# Editing an antibody Fv against a lipoyl-binding domain

The target, a lipoyl-binding domain-containing protein from Actinomycetota (possibly one domain of it): MAVLVTMPALGEDIVEGTVIRWLKQVGDRVEAGEPLVEVSTDKVDTEIPAEASGELHEIRVPAGRTAPVGTPIAVIEPLADVDDGGPGPGA

The starting Fv: VH: EVTLKESGPALVKPTQTLTLTCTFSGFSLSTGAMGVGWIRQPPGKALEWLANIWSNDVKFYNPSLKNRLTISKDTSKNQVVLTMTNMDPVDTATYYCARLYSVVLDVWGQGTMVTVSS VL: DIQMTQSPSSLSASVGDRVTITCLASEDINKDIAWYQQKPGKAPKLLIYADYRLNSGVPSRFSGSGSGTDYTLTISSLQPEDFATYYCQQINSFPWTFGGGTKVEIK

A model of the two together, with the target as the first chain:
């Protein structure tokens, strides 16, 4: 199952964030915990780590665009032989 | 195999507080982007999303019910608990818990029917 | 809140027919849609997520498509086991909302 990366909750009063830049390109291999995208809000700028290991398959919210918290911003395709089990601990 | 099961009372009186427990297996809420969501369905009607909780303790509530809902997890017991205050007959529904794989509700429990009446 | 308007509310079709179910979102949901099948007395089962992505174990006769506000679920050749109610759900923004459902009856 593909992993939908979302705009994170960066504080209780923050309802949206703006993508500043993508730190990976479509087609790149990413590892869980690796910085994936830089986002900005009214209160904080931060790097968002990849939630799972795999290939960055799609960028759904490009740099310069704003998205609500919880909105899918990218898709990671797990690699068939990767033993990390997708998002969460391997089973 | 991932499974979830809802438990709680079948009958609740108006104004009482409903507490539902989701017990799950085949995944953990200790790490990763896994979560549990709650959804209800009144008899013969459409699905309504209630609340989510993820392994990192991020929570979202349906704002139409926000002041009535509390969601929590016990990672060591593989349980998520939903509390809903001030129950009313219109809250009569089947209540489901489901696994969140990021933001996708990919595996659902069987549901538990909760009837609210005097 | 994003309203999902699902149509038709019900339909009857024969085994082998092509069936199309439509969801219209009240605003652009950027392909952030999921589709569920629910049989009587059972929990919903995820068919499709993120517009076109088939969930594991779902037959290839099911497909999803759309963009912007207009989305469709297609069953290319209806089978007897496809008698069910189908729901769309937007996963673009909170609160998550479902369509009203489409009941598919086999003639």
């Amino acid at each position: 199952m593909a992993v939908l990366v979302t705009m994170p909750a960066l504080g209780e009063d923050i309802v949206e964030g703006t993508v500043i830049r993508w730190l990976k390109q479509v087609g790149d291999r990413v590892e869980a915990g690796e910085p994936l995208v830089e986002v900005s809000t009214d209160k904080v700028d931060t790097e968002i780590p990849a939630e799972a290991s795999g290939e960055l398959h799609e960028i759904r919210v490009p740099a310069g665009r704003t998205a609500p918290v919880g909105t899918p911003i990218a898709v990671i395709e797990p690699l068939a032989d990767v033993d990390d089990g997708g998002p969460g601990p391997g089973a | 195999e991932v499974t979830l099961k809802e438990s709680g009372p079948a009958l609740v009186k108006p104004t009482q507080t409903l507490t539902l427990t989701c017990t799950f297996s085949g995944f953990s809420l200790s790490t990763g982007a896994m979560g549990v969501g709650w959804i209800r369905q009144p008899p013969g009607k459409a699905l309504e999303w209630l609340a989510n909780i993820w392994s990192n303790d991020v929570k979202f509530y349906n704002p139409s019910l926000k002041n009535r809902l509390t969601i929590s997890k016990d990672t060591s017991k593989n349980q998520v608990v939903l509390t809903m205050t001030n129950m009313d007959p219109v809250d009569t529904a089947t209540y489901y818990c489901a696994r969140l794989y990021s933001v996708v509700l990919d595996v659902w429990g069987q549901g538990t029917m909760v009837t609210v009446s005097s | 809140d994003i309203q999902m308007t699902q149509s038709p509310s019900s339909l009857s079709a024969s085994v082998g027919d092509r069936v199309t179910i439509t969801c219209l979102a009240s605003e652009d949901i950027n392909k952030d849609i999921a589709w569920y099948q629910q049989k009587p007395g059972k929990a919903p089962k995820l068919l499709i997520y993120a517009d076109y992505r088939l969930n594991s174990g779902v037959p290839s006769r099911f497909s999803g498509s759309g963009s912007g506000t207009d989305y469709t679920l297609t069953i290319s050749s209806l089978q007897p086991e496809d008698f069910a109610t189908y729901y769309c759900q937007q996963i673009n923004s909170f609160p998550w909302t479902f369509g009203g459902g489409t009941k598919v009856e086999i003639k």

Binder residues are marked VH or VL, and all others belong to the target. Numbering is sequential along each chain rather than by an antibody scheme.

At the starting site, CDR-H3 lies against the target's M1, V3, L4 and T6, while CDR-H1 reaches E51. CDR-L1 meets R60 and P72, CDR-L2 faces A2, H57 and E77, and CDR-L3 touches G70 and T71.

All structures and outcomes here are computed, not measured, and real binding may differ. Each step is compared with the reference, the best design so far.

## Step 1: VL D32H and VL F94E

What do these edits do to affinity for the target?

Result: They sharply lower predicted affinity. In the reference, VL D32 forms a salt bridge with R60 and rests against P72, while VL F94 lies on G70. The variant cannot be placed reliably, and this step cannot separate the two edits. Both are dropped.

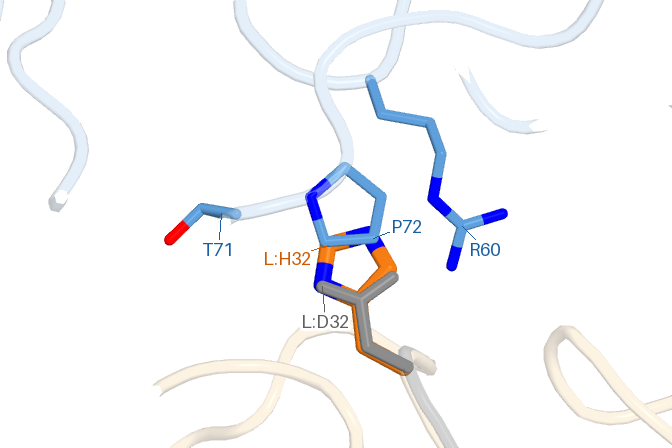
VL D32H, overlaid on the earlier pose near R60, T71 and P72, with the old side chain gray, the new one orange and target residues blue. These views use one predicted model apiece and draw its polar contacts as dashes; only those that persist from model to model count as bonds in the text.

## Step 2: VL N92K

Does the binder attach better after VL N92K?

Result: No, it is predicted to attach about as before. This CDR-L3 residue hydrogen bonds to T71 through its backbone, which may be why a different side chain is tolerated. Lysine adds packing against T71 without evident benefit, so asparagine stays.

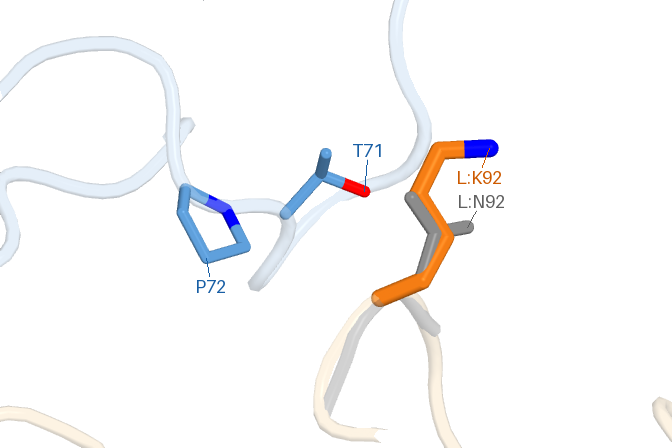
VL N92K beside T71 and P72.

## Step 3: VH S30W

What's the verdict on VH S30W?

Result: Neutral, with modelled binding unchanged. The CDR-H1 serine only grazes P89, and tryptophan, despite its size, finds no lasting contact. The reference stands.

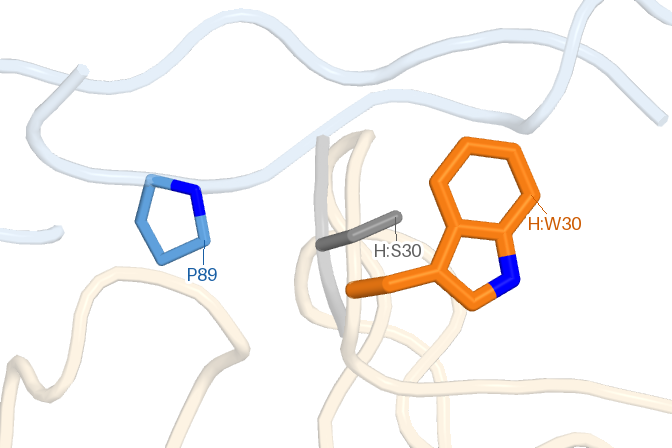
VH S30W with the target's P89.

## Step 4: VH S102F

How does VH S102F affect affinity?

Result: Predicted affinity falls steeply. The CDR-H3 serine hydrogen bonds to the backbone of L4, in a target strand. Phenylalanine has no hydroxyl and probably crowds this close approach, though the variant gives no dependable pose to check. Serine stays.

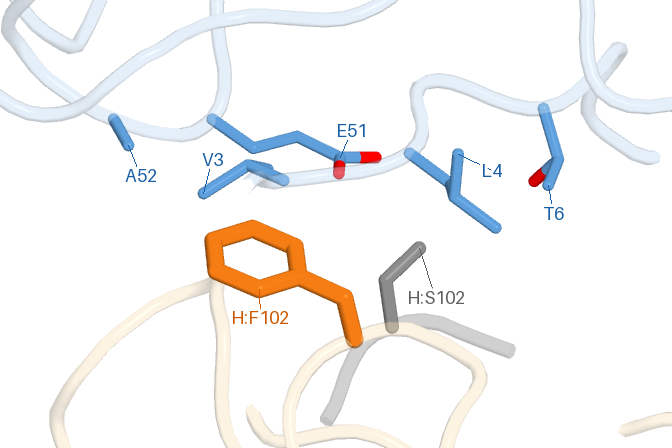
VH S102F among V3, L4, T6, E51 and A52.

## Step 5: VL R53E

Does VL R53E help the binder attach?

Result: No, it is expected to attach far less well. The CDR-L2 arginine touches A2, hydrogen bonds to H57 and forms a salt bridge with E77. Glutamate would put a negative charge near E77, so repulsion is plausible, although the variant's placement is uncertain. The edit is discarded.

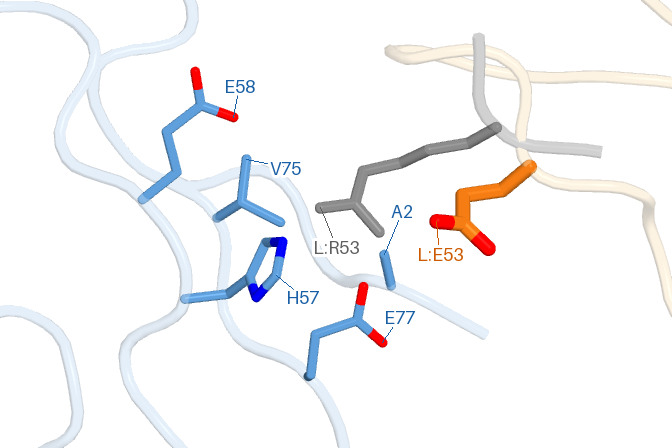
VL R53E near A2, H57, E58, V75 and E77.

## Step 6: VH G32A and VH A33G

What's the verdict on this CDR-H1 pair?

Result: Neutral, as computed binding holds steady. VH G32 has no stable contact, and alanine there only brushes G86 and P87. VH A33 rests against E51, whereas glycine gives that up and just skims P87. Neither edit is kept.

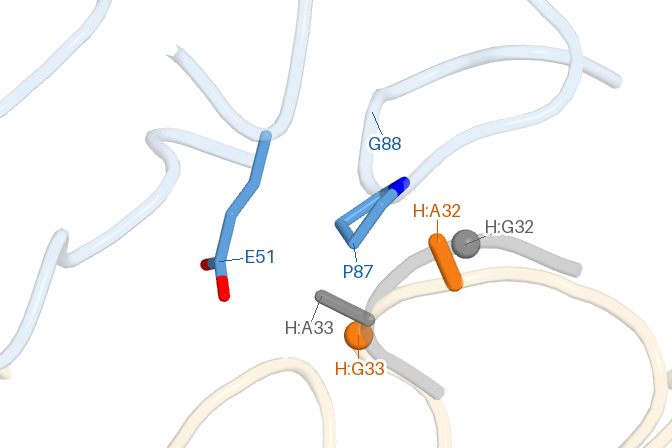
VH G32A and VH A33G with E51, P87 and G88.

## Step 7: VL D32N

What does VL D32N do to affinity?

Result: It raises predicted affinity. In CDR-L1, the salt bridge to R60 becomes a hydrogen bond, and packing against P72 remains. Elsewhere, VL F94 loosens from G70. A neutral amide costs less to remove from water than a carboxylate, which may outweigh the lost charge pairing. This variant becomes the reference.

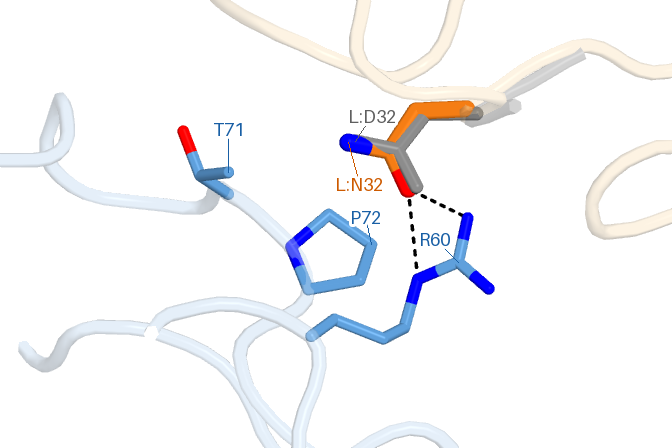
VL D32N beside R60, T71 and P72.

## Step 8: VH W54Y and VH N56L

Does the binder attach better with these CDR-H2 edits?

Result: No, predicted attachment is much the same. VH W54 lies against G88 and P89, and VH N56 grazes the target's last residues. Neither replacement holds a contact, suggesting that this glycine-rich tail contributes little. Meanwhile, a backbone hydrogen bond to R60 shifts from VL N30 to VL A50, and VL S93 leaves P68. The reference is unchanged.

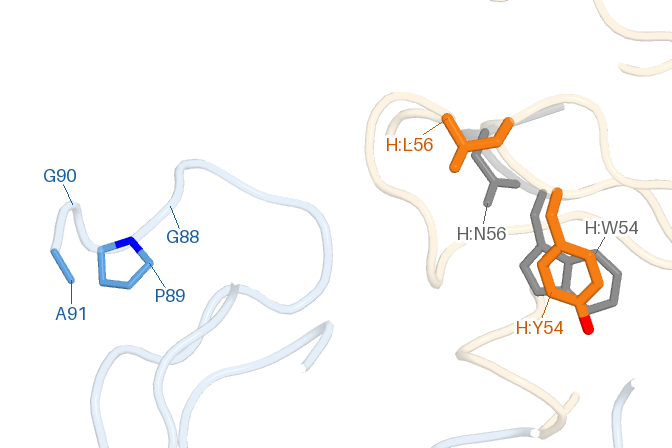
VH W54Y and VH N56L with G88, P89, G90 and A91.

## Step 9: VH Y101N and VL R53K

What's the verdict on these two together?

Result: Unfavourable, with far weaker predicted binding. VH Y101 in CDR-H3 covers M1, V3 and D84, which the smaller asparagine probably cannot do. Lysine keeps the charge of VL R53 but may not bridge H57 and E77. No trustworthy pose emerges, and either edit could be responsible. Both are dropped.

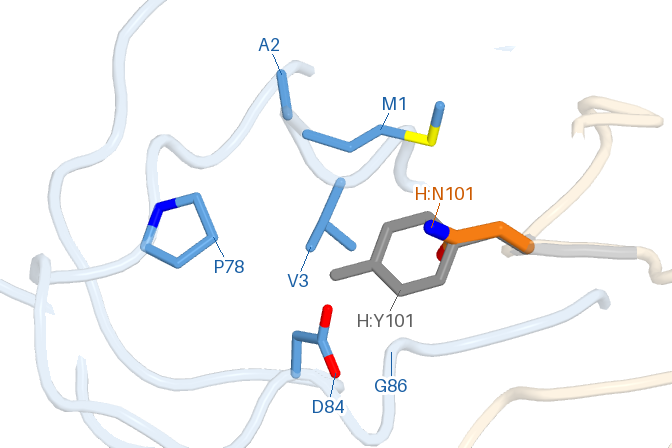
VH Y101N, overlaid on the earlier pose near M1, V3 and D84.

## Step 10: VL F94E

What does VL F94E alone do to affinity?

Result: It greatly lowers modelled affinity. The CDR-L3 ring only brushes V69 and G70 in the reference, and the variant has no reliable pose, so contacts do not explain a loss this large. A charge may be poorly tolerated beside that uncharged loop. This edit could account for step 1, leaving the effect of VL D32H unknown. Phenylalanine stays.

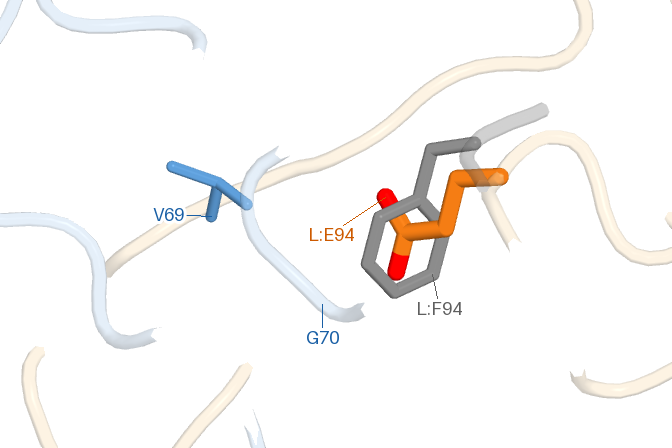
VL F94E beside V69 and G70.

## Step 11: VL R53F

Does the binder attach better after VL R53F?

Result: Yes, it is predicted to attach better. Phenylalanine gives up arginine's polar bonds to H57 and E77 and settles against A2, H57 and V75. Neighbouring VL Y52 gains hydrogen bonds to H57 and E58, and the shifts at R60 and P68 seen in step 8 recur. Nonpolar packing seems to more than repay the salt bridge, something glutamate could not offer. The edit joins the reference.

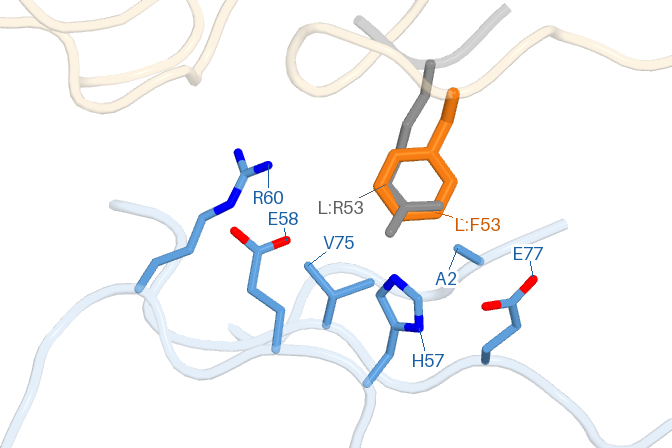
VL R53F among A2, H57, E58, R60, V75 and E77.

## Step 12: VH G32A

What's the verdict on VH G32A by itself?

Result: Neutral, with no meaningful change in computed binding. Glycine makes no steady contact, and the added methyl group scarcely reaches E51. The reference stands.

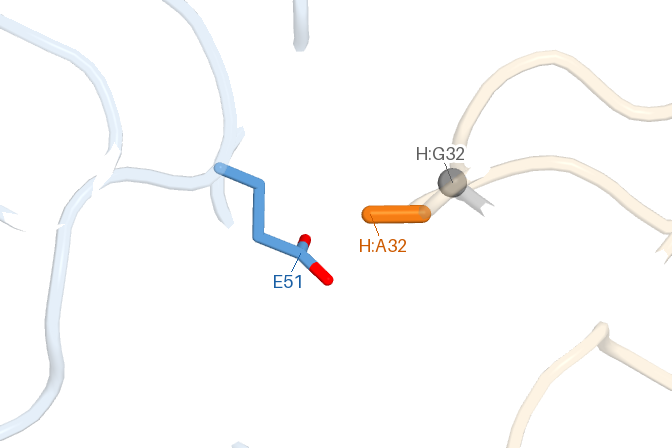
VH G32A near E51.

## Step 13: VH G32A and VH A33L

What does this pair do to affinity?

Result: It raises predicted affinity. VH A33 only grazes E51 in the current reference, whereas leucine packs against it, presumably thanks to its longer reach. VH A32, like the glycine before it, holds no steady contact. Since VH G32A alone is neutral, leucine is the likely source of the gain, though it is not tested without that neighbour. Both edits are carried forward.

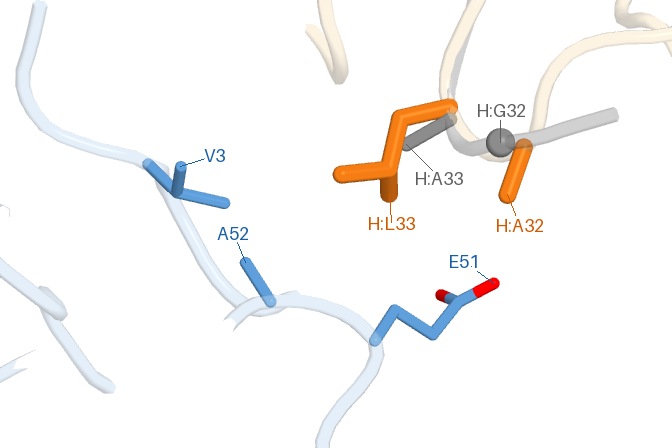
VH G32A and VH A33L with V3, E51 and A52.

## Step 14: VL Y52S

Does VL Y52S make the binder attach better?

Result: No, it is expected to attach about as before. Serine loses the CDR-L2 tyrosine's hydrogen bonds to H57 and E58 and forms nothing lasting in their place. Those bonds may be worth little because water can replace them. Tyrosine is retained.

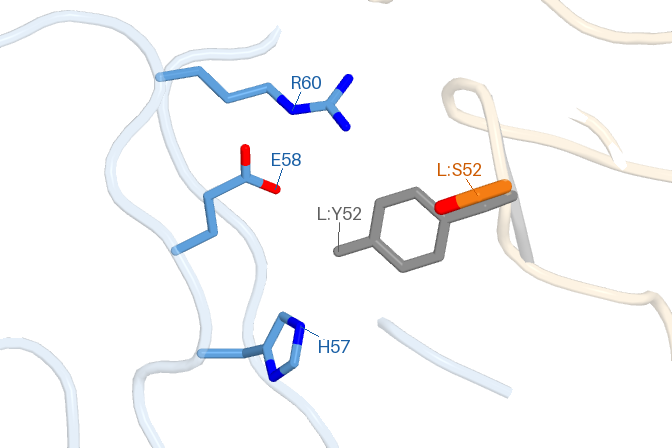
VL Y52S near H57, E58 and R60.

## Step 15: VL N32W

What's the verdict on VL N32W?

Result: Neutral, with predicted binding level. Tryptophan trades the hydrogen bond to R60 for packing across L4, R60, P72, I73, A74 and V75. VH V103, VL K31 and VL Y52 also gain packing, but VH V58 leaves A9 and VL N92 loses its bond to T71. Gains and losses may cancel, and asparagine stays.

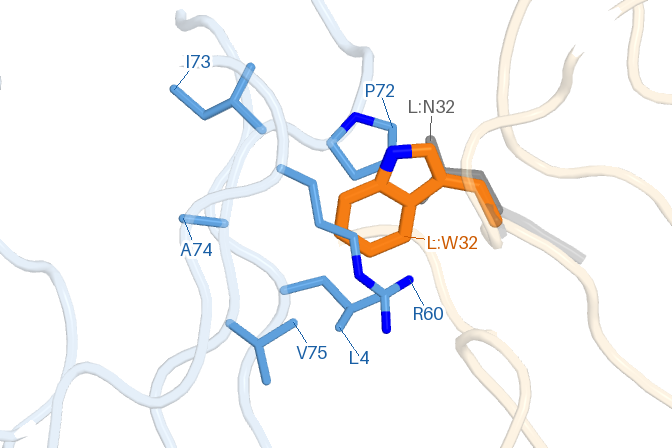
VL N32W among L4, R60, P72, I73, A74 and V75.

## Step 16: VL F53Y

What does VL F53Y do to affinity?

Result: Nothing meaningful; predicted affinity holds steady. Tyrosine still lies against A2 and V75, and now touches and hydrogen bonds to E77. However, it no longer packs against H57, and VL Y52 loses its bond to that residue. The shared ring appears to be what matters. Phenylalanine is kept.

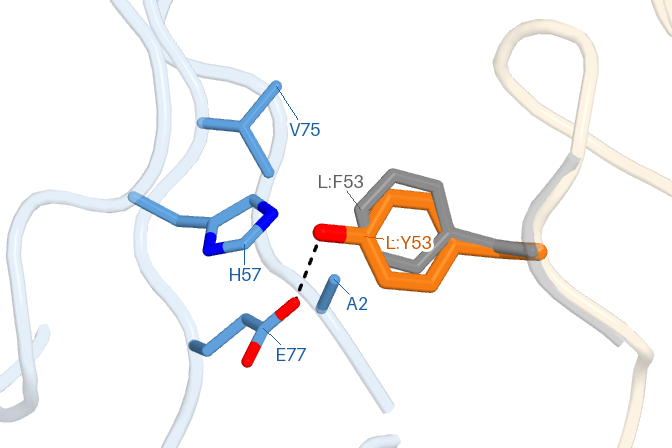
VL F53Y beside A2, H57, V75 and E77.

## The resulting design

The best design overall carries VH G32A, VH A33L, VL D32N and VL R53F. It is predicted to bind far better than the start, with a confidently modelled interface.

Its sequence: VH: EVTLKESGPALVKPTQTLTLTCTFSGFSLSTALMGVGWIRQPPGKALEWLANIWSNDVKFYNPSLKNRLTISKDTSKNQVVLTMTNMDPVDTATYYCARLYSVVLDVWGQGTMVTVSS VL: DIQMTQSPSSLSASVGDRVTITCLASEDINKNIAWYQQKPGKAPKLLIYADYFLNSGVPSRFSGSGSGTDYTLTISSLQPEDFATYYCQQINSFPWTFGGGTKVEIK

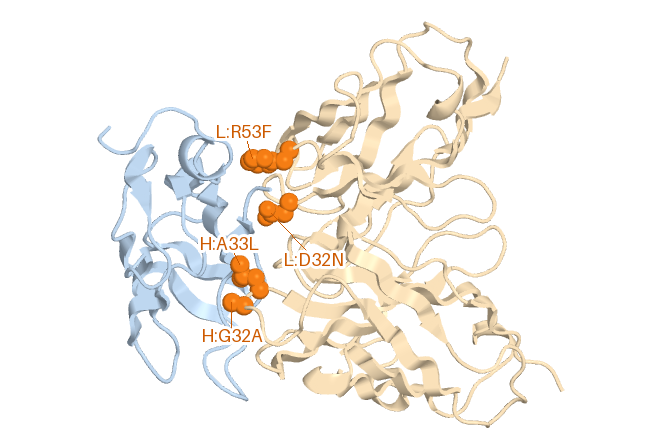
The whole complex, with the target pale blue, the binder pale orange and side chains that differ from the start as orange spheres.

## What does this target want from a binder?

The predictions favour a CDR-H3 fitted closely to the target's first residues, with VH Y101, V103 and V104 covering M1, V3, L4 and T6, and a small, polar VH S102 bonding to the L4 backbone. They also favour an aromatic ring at VL 53 against A2 and V75, and leucine at VH 33 reaching E51. At VL 32, beside R60 and P72, uncharged asparagine or tryptophan fares better than aspartate.

They argue against a bulky ring at VH 102 and glutamate at VL 53 or VL 94. Contacts with the target's tail and hydrogen bonds from VL Y52 appear dispensable, and well-fitted neutral side chains can outdo the salt bridges to R60 and E77 in predicted binding.